User: Which surface does this antibody Fv cover on the plasmid stabilization protein from Elstera cyanobacteriorum?

Target: MGLAHRLLIRPVAETDLATLGDYLAARYGETVALGALSKIEHVAALITETPQLGRSLDEILQGIRCFPCGPSLIFYQVTDTAVDIVRVLDARRDWIKLLLSAL

Starting Fv: VH: QVQLVQSGAEVKKPGASVKLSCKASGYTFTAHPMNWVRQAPGQGLEWIGRIEPEYRETSYAQKFQGRATLTADESTSTAYMELSSLRSEDTAVYFCARLQIFGLSYSLDYWGQGTLVTVSS VL: DIQMTQSPSSLSASVGDRVTITCRASQSIFDFLNWYQQKPGKAPKLLIYAASSLESGVPSRFSGSGSGTDFTLTISSLQPEDFATYYCQQSLSTKLTFGQGTKVEIK

Co-folded model of the target and the binder:
């Protein structure tokens, strides 16, 4: 039976989301910030339902998958029971450097 | 509809600086980093650097670190490249090029017409 | 920095020939590799992105292949408008680098 994976968010990814929300609220206002975070939550739910949606990037970091959400990249790993959000990083930035620094 | 229009040709003496502009239209300026690439006569393409206009984040080729300065004005959708301490080997056509981001694919999909900078003694 | 090496530096070919240009990266760049065409006096034009994806409006006689360190651009049947210089470019690093170029000339 196809029970959904549990969604887990690593502490560093929680910080990524908080930093993104704070930045967008300060620059574009709270409505824009909440909309962006809501879109990321929606995409995270889709990933949890279908964990293979994201592109495998094993050569960069073993077990890592990536799925885009607007200007953001959602990096995650999949276990038997969970989708574990590792980072949420802006596609326009040097995300490989940032992703590897979270190890 | 996407268009990158660059400033006109420049003639400079060694030791001077030059500031080139690239006006973008037909897209959301902050959605796409702007790159600068030069080409000396008869030579290949050489990446100078890029600016991400949302966060004002810049990255430069090591060769240009300290000499090139990239800026952007979001209100006019214009990117700028300043190159200081000019030398004769800086004589080149300078291009701006938009970074397309499509998932994890990064490419230079639209280019300006190029600006010739001539540095002569 | 990631160095990109193209081969050959130049080639001569006739209309209708199959042309193959190779590009090698100094480290794995996965499929983060683009191909550009440039004609004299013009800006480069994007042909292929993500190693093998054809940019909109580019004729289907152009194709790209490879991953990791070794990549190939193929023109299946060379046309008169295809005489140009071709560049590969990696986009794995924020610091982009180009190959030195391959000039395709009429025989």
């Amino acid at each position: 039976m196809g029970l959904a994976h549990r969604l887990l968010i690593r502490p560093v990814a929680e910080t990524d989301l908080a930093t993104l929300g704070d930045y967008l609220a300060a620059r574009y206002g709270e409505t824009v910030a909440l909309g962006a975070l809501s879109k990321i939550e929606h995409v995270a739910a889709l990933i949890t339902e279908t964990p293979q949606l994201g592109r495998s990037l094993d050569e960069i970091l073993q077990g890592i998958r990536c799925f885009p959400c607007g200007p953001s990249l959602i990096f995650y790993q999949v276990t038997d029971t969970a989708v574990d959000i590792v980072r949420v990083l802006d596609a326009r930035r040097d995300w490989i450097k940032l992703l590897l620094s979270a190890l | 509809q996407v268009q990158l229009v660059q400033s006109g040709a420049e003639v400079k003496k060694p030791g001077a600086s030059v500031k080139l502009s690239c006006k973008a239209s037909g897209y959301t300026f902050t959605a796409h980093p702007m790159n600068w690439v030069r080409q000396a006569p008869g030579q290949g393409l050489e990446w100078i650097g890029r600016i991400e206009p949302e966060y004002r984040e810049t990255s430069y080729a090591q060769k240009f670190q300290g000499r090139a300065t990239l800026t952007a004005d979001e209100s006019t959708s214009t990117a700028y490249m300043e190159l200081s301490s000019l030398r004769s080997e800086d004589t080149a056509v300078y291009f701006c090029a938009r970074l397309q981001i499509f998932g994890l694919s990064y490419s230079l999909d639209y280019w300006g017409q190029g600006t010739l900078v001539t540095v002569s003694s | 920095d990631i160095q990109m090496t193209q081969s050959p530096s130049s080639l001569s070919a006739s209309v209708g020939d199959r042309v193959t240009i190779t590009c090698r990266a100094s480290q794995s760049i996965f499929d983060f590799l683009n191909w550009y065409q440039q004609k004299p006096g013009k800006a480069p034009k994007l042909l292929i992105y993500a190693a093998s994806s054809l940019e909109s409006g580019v004729p289907s006689r152009f194709s790209g292949s490879g991953s990791g360190t070794d990549f190939t651009l193929t023109i299946s049947s060379l046309q008169p408008e295809d005489f140009a210089t071709y560049y590969c470019q990696q986009s794995l690093s924020t610091k982009l680098t180009f190959g030195q170029g391959t000039k395709v000339e009429i025989k």

Model: It covers an arginine-rich surface: the loop from Asp90 to Asp94, a helix bearing Tyr23, Arg27 and Tyr28, and a hydrophobic patch of Leu57, Cys66, Leu73 and Trp95 beside Arg55. All structures and binding outcomes here are computed estimates, with nothing measured. H: and L: mark the antibody's heavy and light chains, each numbered sequentially; target residues have no prefix.

User: In CDR-H3, H:Leu104 rests on that patch, while H:Tyr106 hydrogen-bonds to Trp95 and the Ala91 backbone. What happens on swapping H:leucine 104 to isoleucine and H:tyrosine 106 to aspartate?

Model: The mutant scores below the parent sequence. Isoleucine trades Leu73 for Arg55, and aspartate makes no lasting contact, probably being too short. Either swap could be responsible.

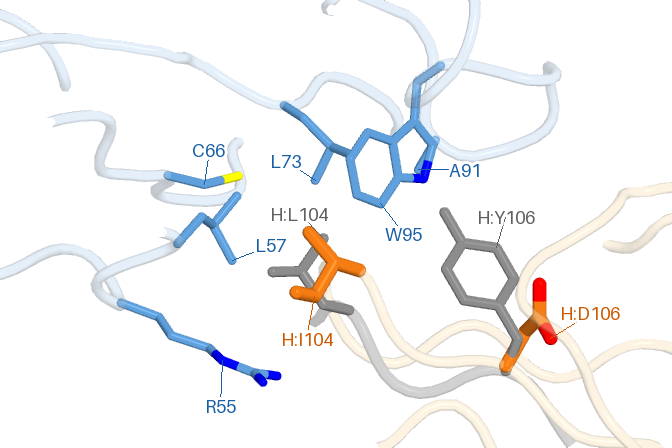
H:Ile104 and H:Asp106 near Leu57, Ala91 and Trp95, with old side chains gray, new ones orange and target residues blue. These views use one predicted model apiece and draw its polar contacts as dashes; only those that persist from model to model count as bonds in the text.

User: L:Leu92 in CDR-L3 lies against Ile96. How about L:leucine 92 to isoleucine?

Model: It ranks about level, so the parent sequence stays. Isoleucine also meets Ile96, suggesting either hydrophobic shape serves here.

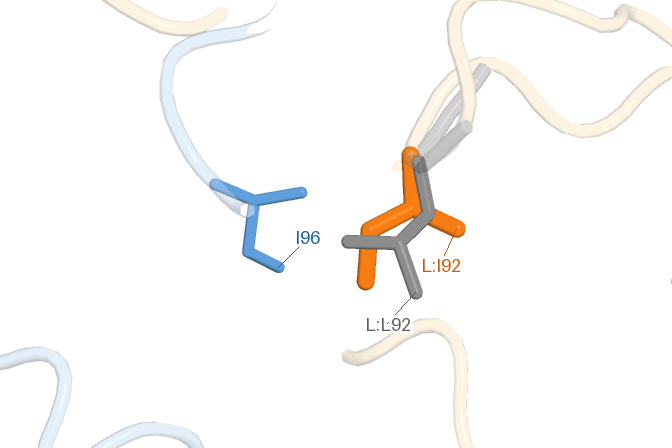
L:leucine 92 to isoleucine, beside Ile96.

User: H:Gly103 grazes Pro68 and Leu73, and L:Phe32 in CDR-L1 brushes Arg55. What about H:glycine 103 to threonine with L:phenylalanine 32 to serine?

Model: Predicted affinity is far lower, and no reliable binding arrangement emerges. The loop may need glycine's flexibility, or the aromatic ring may support neighboring residues, but those faint contacts don't settle it.

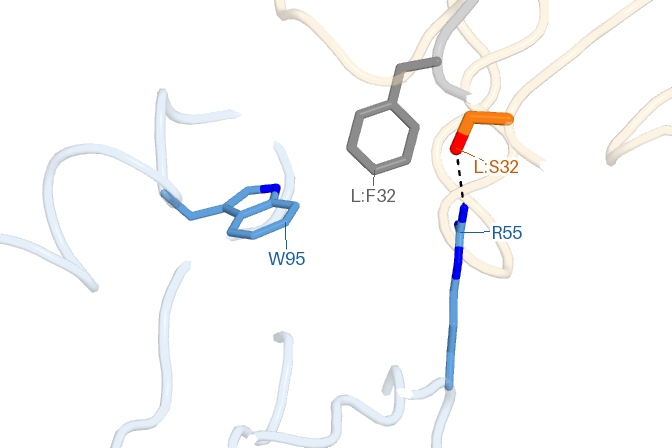
L:phenylalanine 32 to serine, with Arg55 and Trp95.

User: H:Glu54 in CDR-H2 forms salt bridges with Arg27 and Arg92 and hydrogen-bonds to Tyr23 and Tyr28. What does H:glutamate 54 to tyrosine do?

Model: This mutant ranks higher and becomes the parent sequence. The ring lies against Tyr23 and Arg92, but the salt bridges go, as does the one between H:Glu52 and Arg92. Aromatic packing may compensate, though the contacts don't clearly explain the gain.

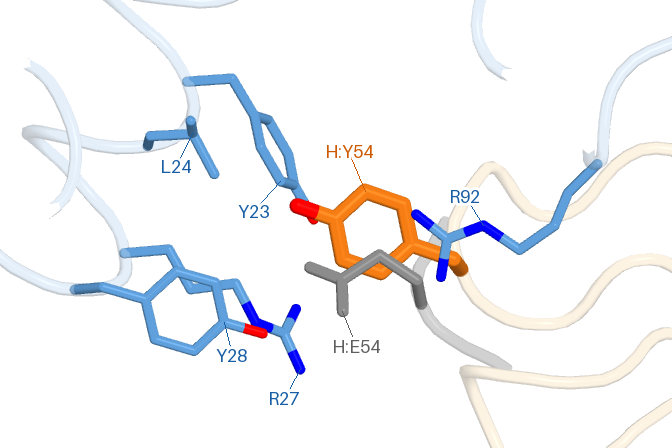
H:glutamate 54 to tyrosine, among Tyr23, Arg27, Tyr28 and Arg92.

User: Nearby, H:Glu57 lies along Arg93 and pairs with its charge. And H:glutamate 57 to aspartate?

Model: It scores below the parent sequence. The salt bridge survives, but the packing against Arg93 disappears, plausibly because aspartate is one carbon shorter.

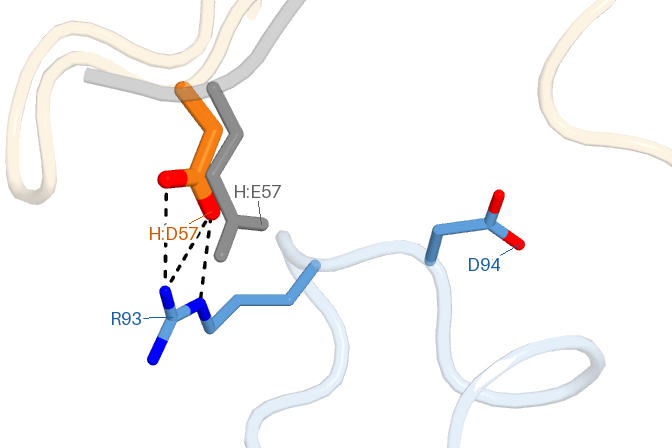
H:glutamate 57 to aspartate, near Arg93 and Asp94.

User: H:Tyr106 bonds to Ala91 and Trp95, and L:Asp31 in CDR-L1 pairs with Arg55. Suppose we swap H:tyrosine 106 to leucine and L:aspartate 31 to glutamate?

Model: The pair ranks much lower. Leucine touches Trp95 but cannot supply tyrosine's hydrogen bonds. Glutamate keeps the Arg55 bridge while approaching the like charge of Glu59. Both effects may contribute.

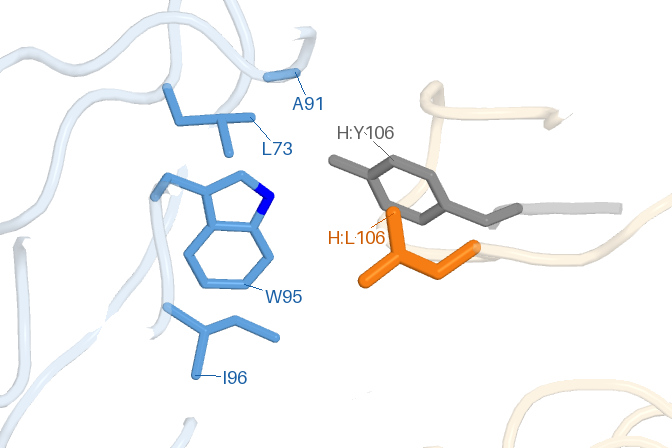
H:tyrosine 106 to leucine, near Ala91 and Trp95.

User: L:Phe32 now sits against Arg55 and Leu57, while L:Thr94 in CDR-L3 touches and hydrogen-bonds to Asp94. What comes of L:phenylalanine 32 to tyrosine plus L:threonine 94 to isoleucine?

Model: Together they score far below the parent sequence. Tyrosine only skims Arg55 and Leu57, and isoleucine touches Asp94 without the hydrogen bond. This mutant can't separate the two effects.

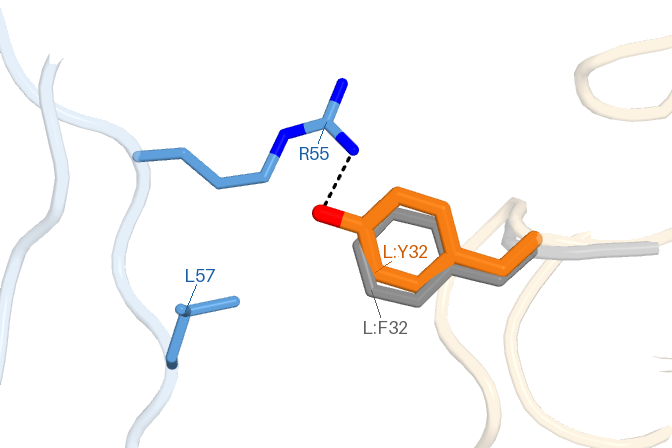
L:phenylalanine 32 to tyrosine, beside Arg55 and Leu57.

User: L:Phe30 in CDR-L1 contacts Leu57 and Ile60, and H:Glu57 pairs with Arg93. How does L:phenylalanine 30 to methionine fare with H:glutamate 57 to aspartate?

Model: Predicted affinity is higher, and both swaps carry forward. Aspartate keeps the salt bridge, while methionine reaches Glu59 as well as Leu57 and Ile60. Since the aspartate alone ranks lower on the same parent sequence, the gain points to methionine, whose flexible chain may follow this loop better than a rigid ring.

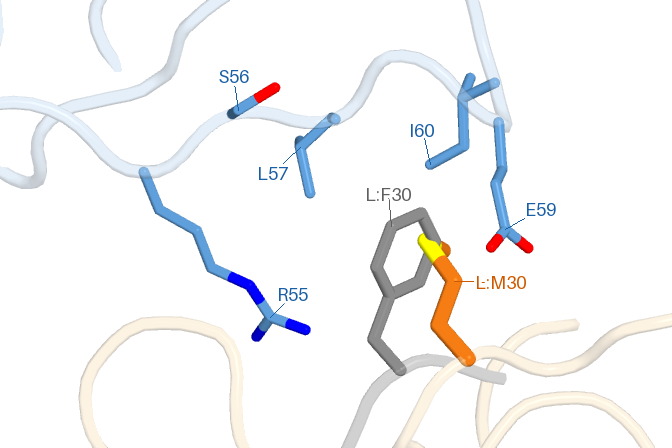
L:phenylalanine 30 to methionine, near Leu57, Glu59 and Ile60.

User: The ring of H:Tyr106 rests on Ala91, with hydrogen bonds to that backbone and Trp95. What about H:tyrosine 106 to phenylalanine?

Model: The mutant ranks lower. Phenylalanine sits against Ala91 and Trp95 without either bond. Elsewhere, CDR-H3 picks up Gly70 and Pro71, while H:Leu104 loses Trp95. Only the hydroxyl is removed, so it likely helps anchor the loop.

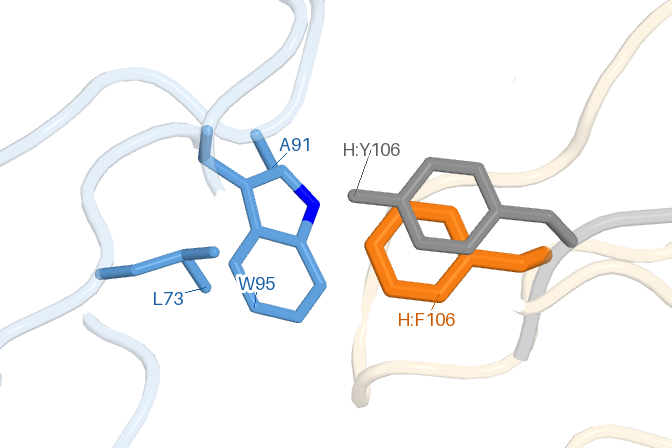
H:tyrosine 106 to phenylalanine, with Leu73, Ala91 and Trp95.

User: In CDR-H2, H:Glu52 lies against Arg92 and H:Asp57 bridges to Arg93. What follows from H:glutamate 52 to proline and H:aspartate 57 to serine?

Model: The result is far below the parent sequence, with no dependable placement on the target. Removing two acids that face arginines probably costs attraction, and proline may also distort the loop.

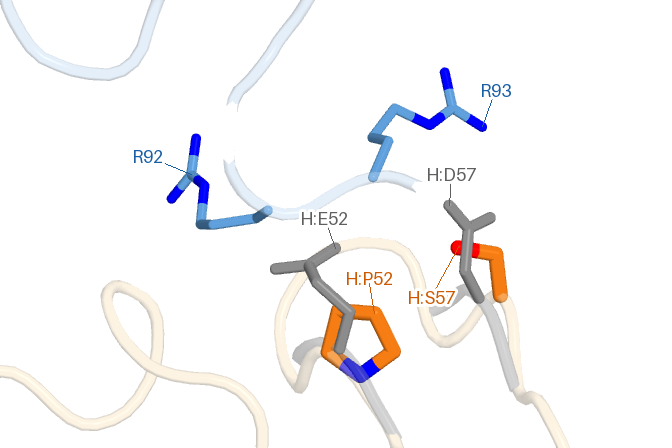
H:Pro52 and H:Ser57 near Arg92 and Arg93, with the mutant overlaid on the parent sequence's pose.

User: L:Asp31 pairs with Arg55, and L:Leu92 now touches Ile60 and Ile96. And L:aspartate 31 to glycine with L:leucine 92 to isoleucine?

Model: Predicted affinity is much lower. Glycine gives up the salt bridge, and isoleucine retains only Ile60. That isoleucine is neutral in the starting design, so the missing charge is the likelier cause, though it isn't isolated.

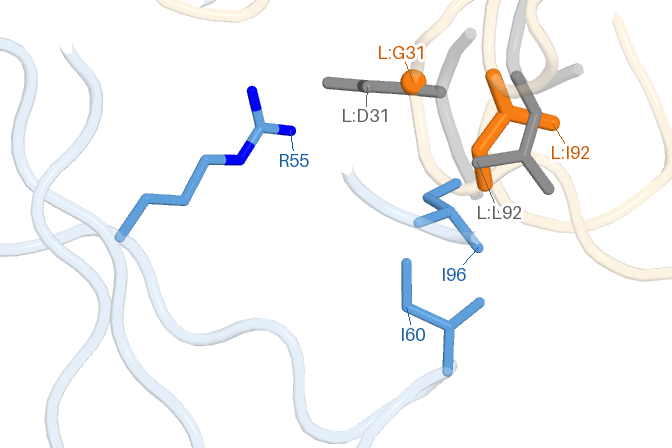
L:Gly31 and L:Ile92, with Arg55, Ile60 and Ile96.

User: H:Pro33 in CDR-H1 meets Arg92, and H:Ile101 in CDR-H3 meets Ala91 and Arg92. What if we swap H:proline 33 to leucine and H:isoleucine 101 to leucine?

Model: This ranks far lower. Both leucines touch Arg92, but position 101 and H:Tyr106 stop packing against Ala91, and L:Thr94 loses its hydrogen bond. The fit around this target loop seems sensitive to shape.

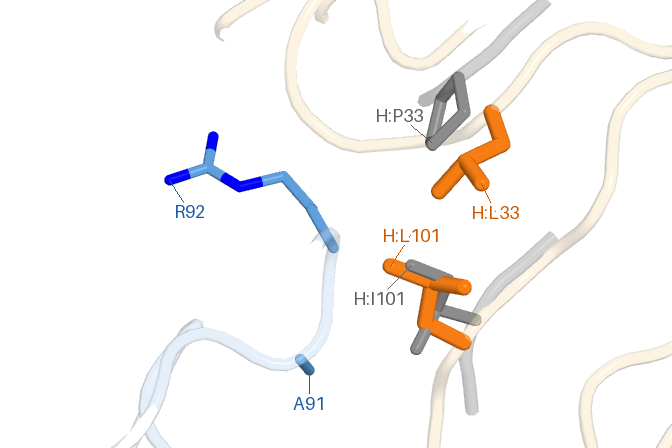
H:Leu33 and H:Leu101, beside Ala91 and Arg92.

User: H:Tyr54 now nestles among Tyr23, Arg27, Tyr28 and Arg92, and L:Thr94 bonds to Asp94. How about H:tyrosine 54 to glutamate with L:threonine 94 to isoleucine?

Model: The mutant scores above the parent sequence and replaces it. Glutamate restores salt bridges to Arg27 and Arg92 and hydrogen bonds to the target's Tyr23 and Tyr28, while isoleucine keeps touching Asp94. Neither swap earns sole credit. Tyrosine outranks glutamate in the starting design, so either the preference depends on context or isoleucine supplies the gain.

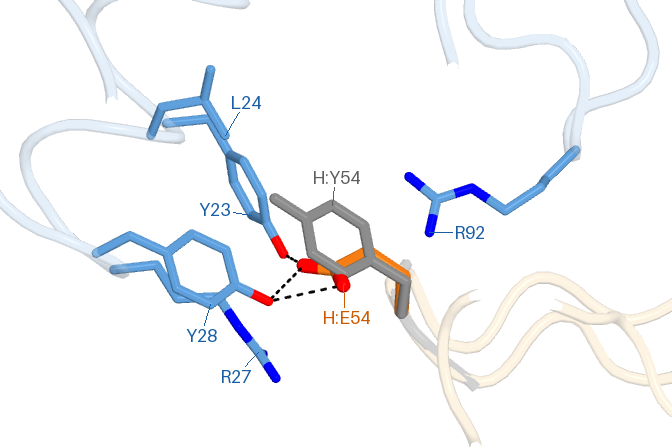
H:tyrosine 54 to glutamate, among Tyr23, Arg27, Tyr28 and Arg92.

User: With H:Tyr106 still bonded to Ala91 and Trp95, what does H:tyrosine 106 to arginine do?

Model: Its predicted affinity is lower. Arginine only brushes Trp95 and Ile96, and H:Glu54 loses its bridge to Arg92. A flexible, positive side chain seems a poor substitute for the ring and hydroxyl on this arginine-rich surface.

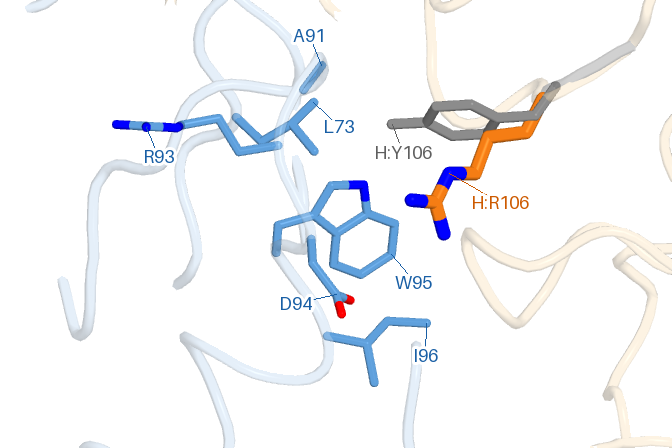
H:tyrosine 106 to arginine, near Ala91, Trp95 and Ile96.

User: H:Asp57 pairs with Arg93, and L:Asp31 with Arg55. What about H:aspartate 57 to glycine and L:aspartate 31 to tyrosine?

Model: They score far below the parent sequence, and the complex can't be modelled with confidence. Each swap removes an arginine's charge partner, a plausible cause, though their shares are unknown.

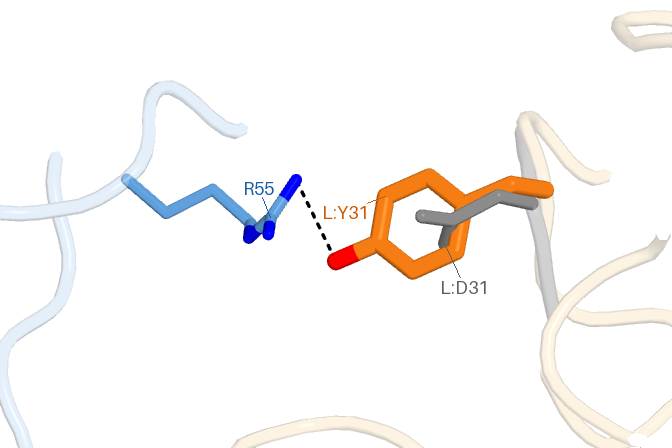
L:aspartate 31 to tyrosine, beside Arg55.

User: In CDR-L1, L:Ser28 hydrogen-bonds to Glu59, and L:Phe32 lightly touches Arg55. And L:serine 28 to leucine with L:phenylalanine 32 to tyrosine?

Model: The combination ranks lower. Leucine holds no stable contact, and tyrosine merely grazes Arg55, Leu57 and Trp95. A hydrogen bond is apparently given up for little return, although either swap may matter.

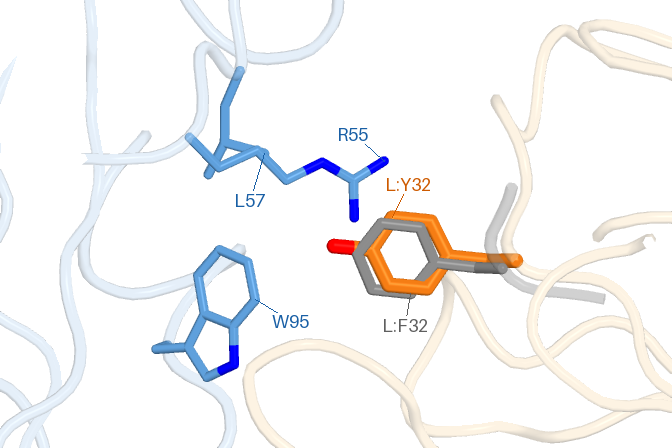
L:phenylalanine 32 to tyrosine, with Arg55, Leu57 and Trp95.

User: H:Leu104 covers the hydrophobic patch and Arg55, while L:Met30 touches Glu59 and Ile60. What happens with H:leucine 104 to glycine and L:methionine 30 to alanine?

Model: Predicted affinity is lower. Glycine offers just a backbone hydrogen bond to Arg55, and alanine keeps only Ile60. The H:Glu54 bridge to Arg92 and the L:Ser28 bond also go. Trimming both side chains probably leaves too little hydrophobic surface buried.

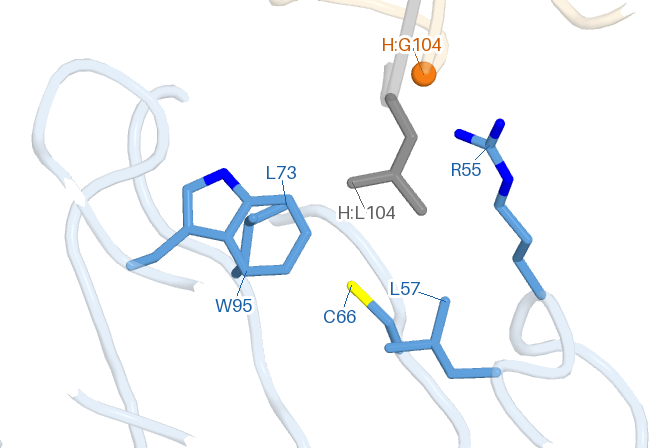
H:leucine 104 to glycine, near Arg55, Leu57, Cys66, Leu73 and Trp95.

User: Which design is best overall?

Model: The one carrying H:Asp57, L:Met30 and L:Ile94, with H:Glu54 restored. It ranks far higher than the start, and its predicted interface is confident.

Best Fv: VH: QVQLVQSGAEVKKPGASVKLSCKASGYTFTAHPMNWVRQAPGQGLEWIGRIEPEYRDTSYAQKFQGRATLTADESTSTAYMELSSLRSEDTAVYFCARLQIFGLSYSLDYWGQGTLVTVSS VL: DIQMTQSPSSLSASVGDRVTITCRASQSIMDFLNWYQQKPGKAPKLLIYAASSLESGVPSRFSGSGSGTDFTLTISSLQPEDFATYYCQQSLSIKLTFGQGTKVEIK

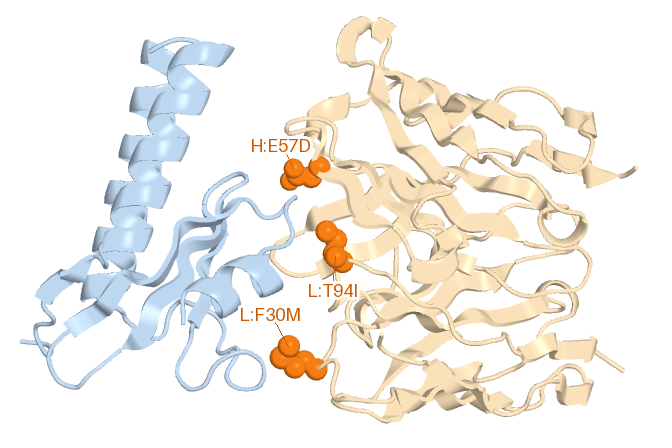
The whole complex, with the target pale blue, the binder pale orange and side chains that differ from the start as orange spheres.

User: What does this target want from a binder?

Model: The predictions favor acids facing its arginines: aspartate at L:31 for Arg55, and an acid at H:57 for Arg93, where glutamate beats aspartate as a single swap. H:54, between Arg27 and Arg92, takes glutamate or tyrosine. Arg92 is also surrounded by H:Pro33, H:Glu52 and H:Ile101, with its backbone bonded to H:Thr30 and H:Arg50, while H:Tyr55 bonds to Asp90.

They also favor tyrosine at H:106, hydroxyl included, for Ala91 and Trp95, leucine at H:104 on the hydrophobic patch, and methionine at L:30 against Glu59 and Ile60. L:92 can take leucine or isoleucine, at least in the starting design.

They disfavor replacing H:Tyr106, stripping the acids, trimming the hydrophobic contacts, reshaping the residues around Arg92, and altering H:Gly103 or L:Phe32. Apart from the tyrosine, those cautions rest on paired swaps, so the individual positions are less certain.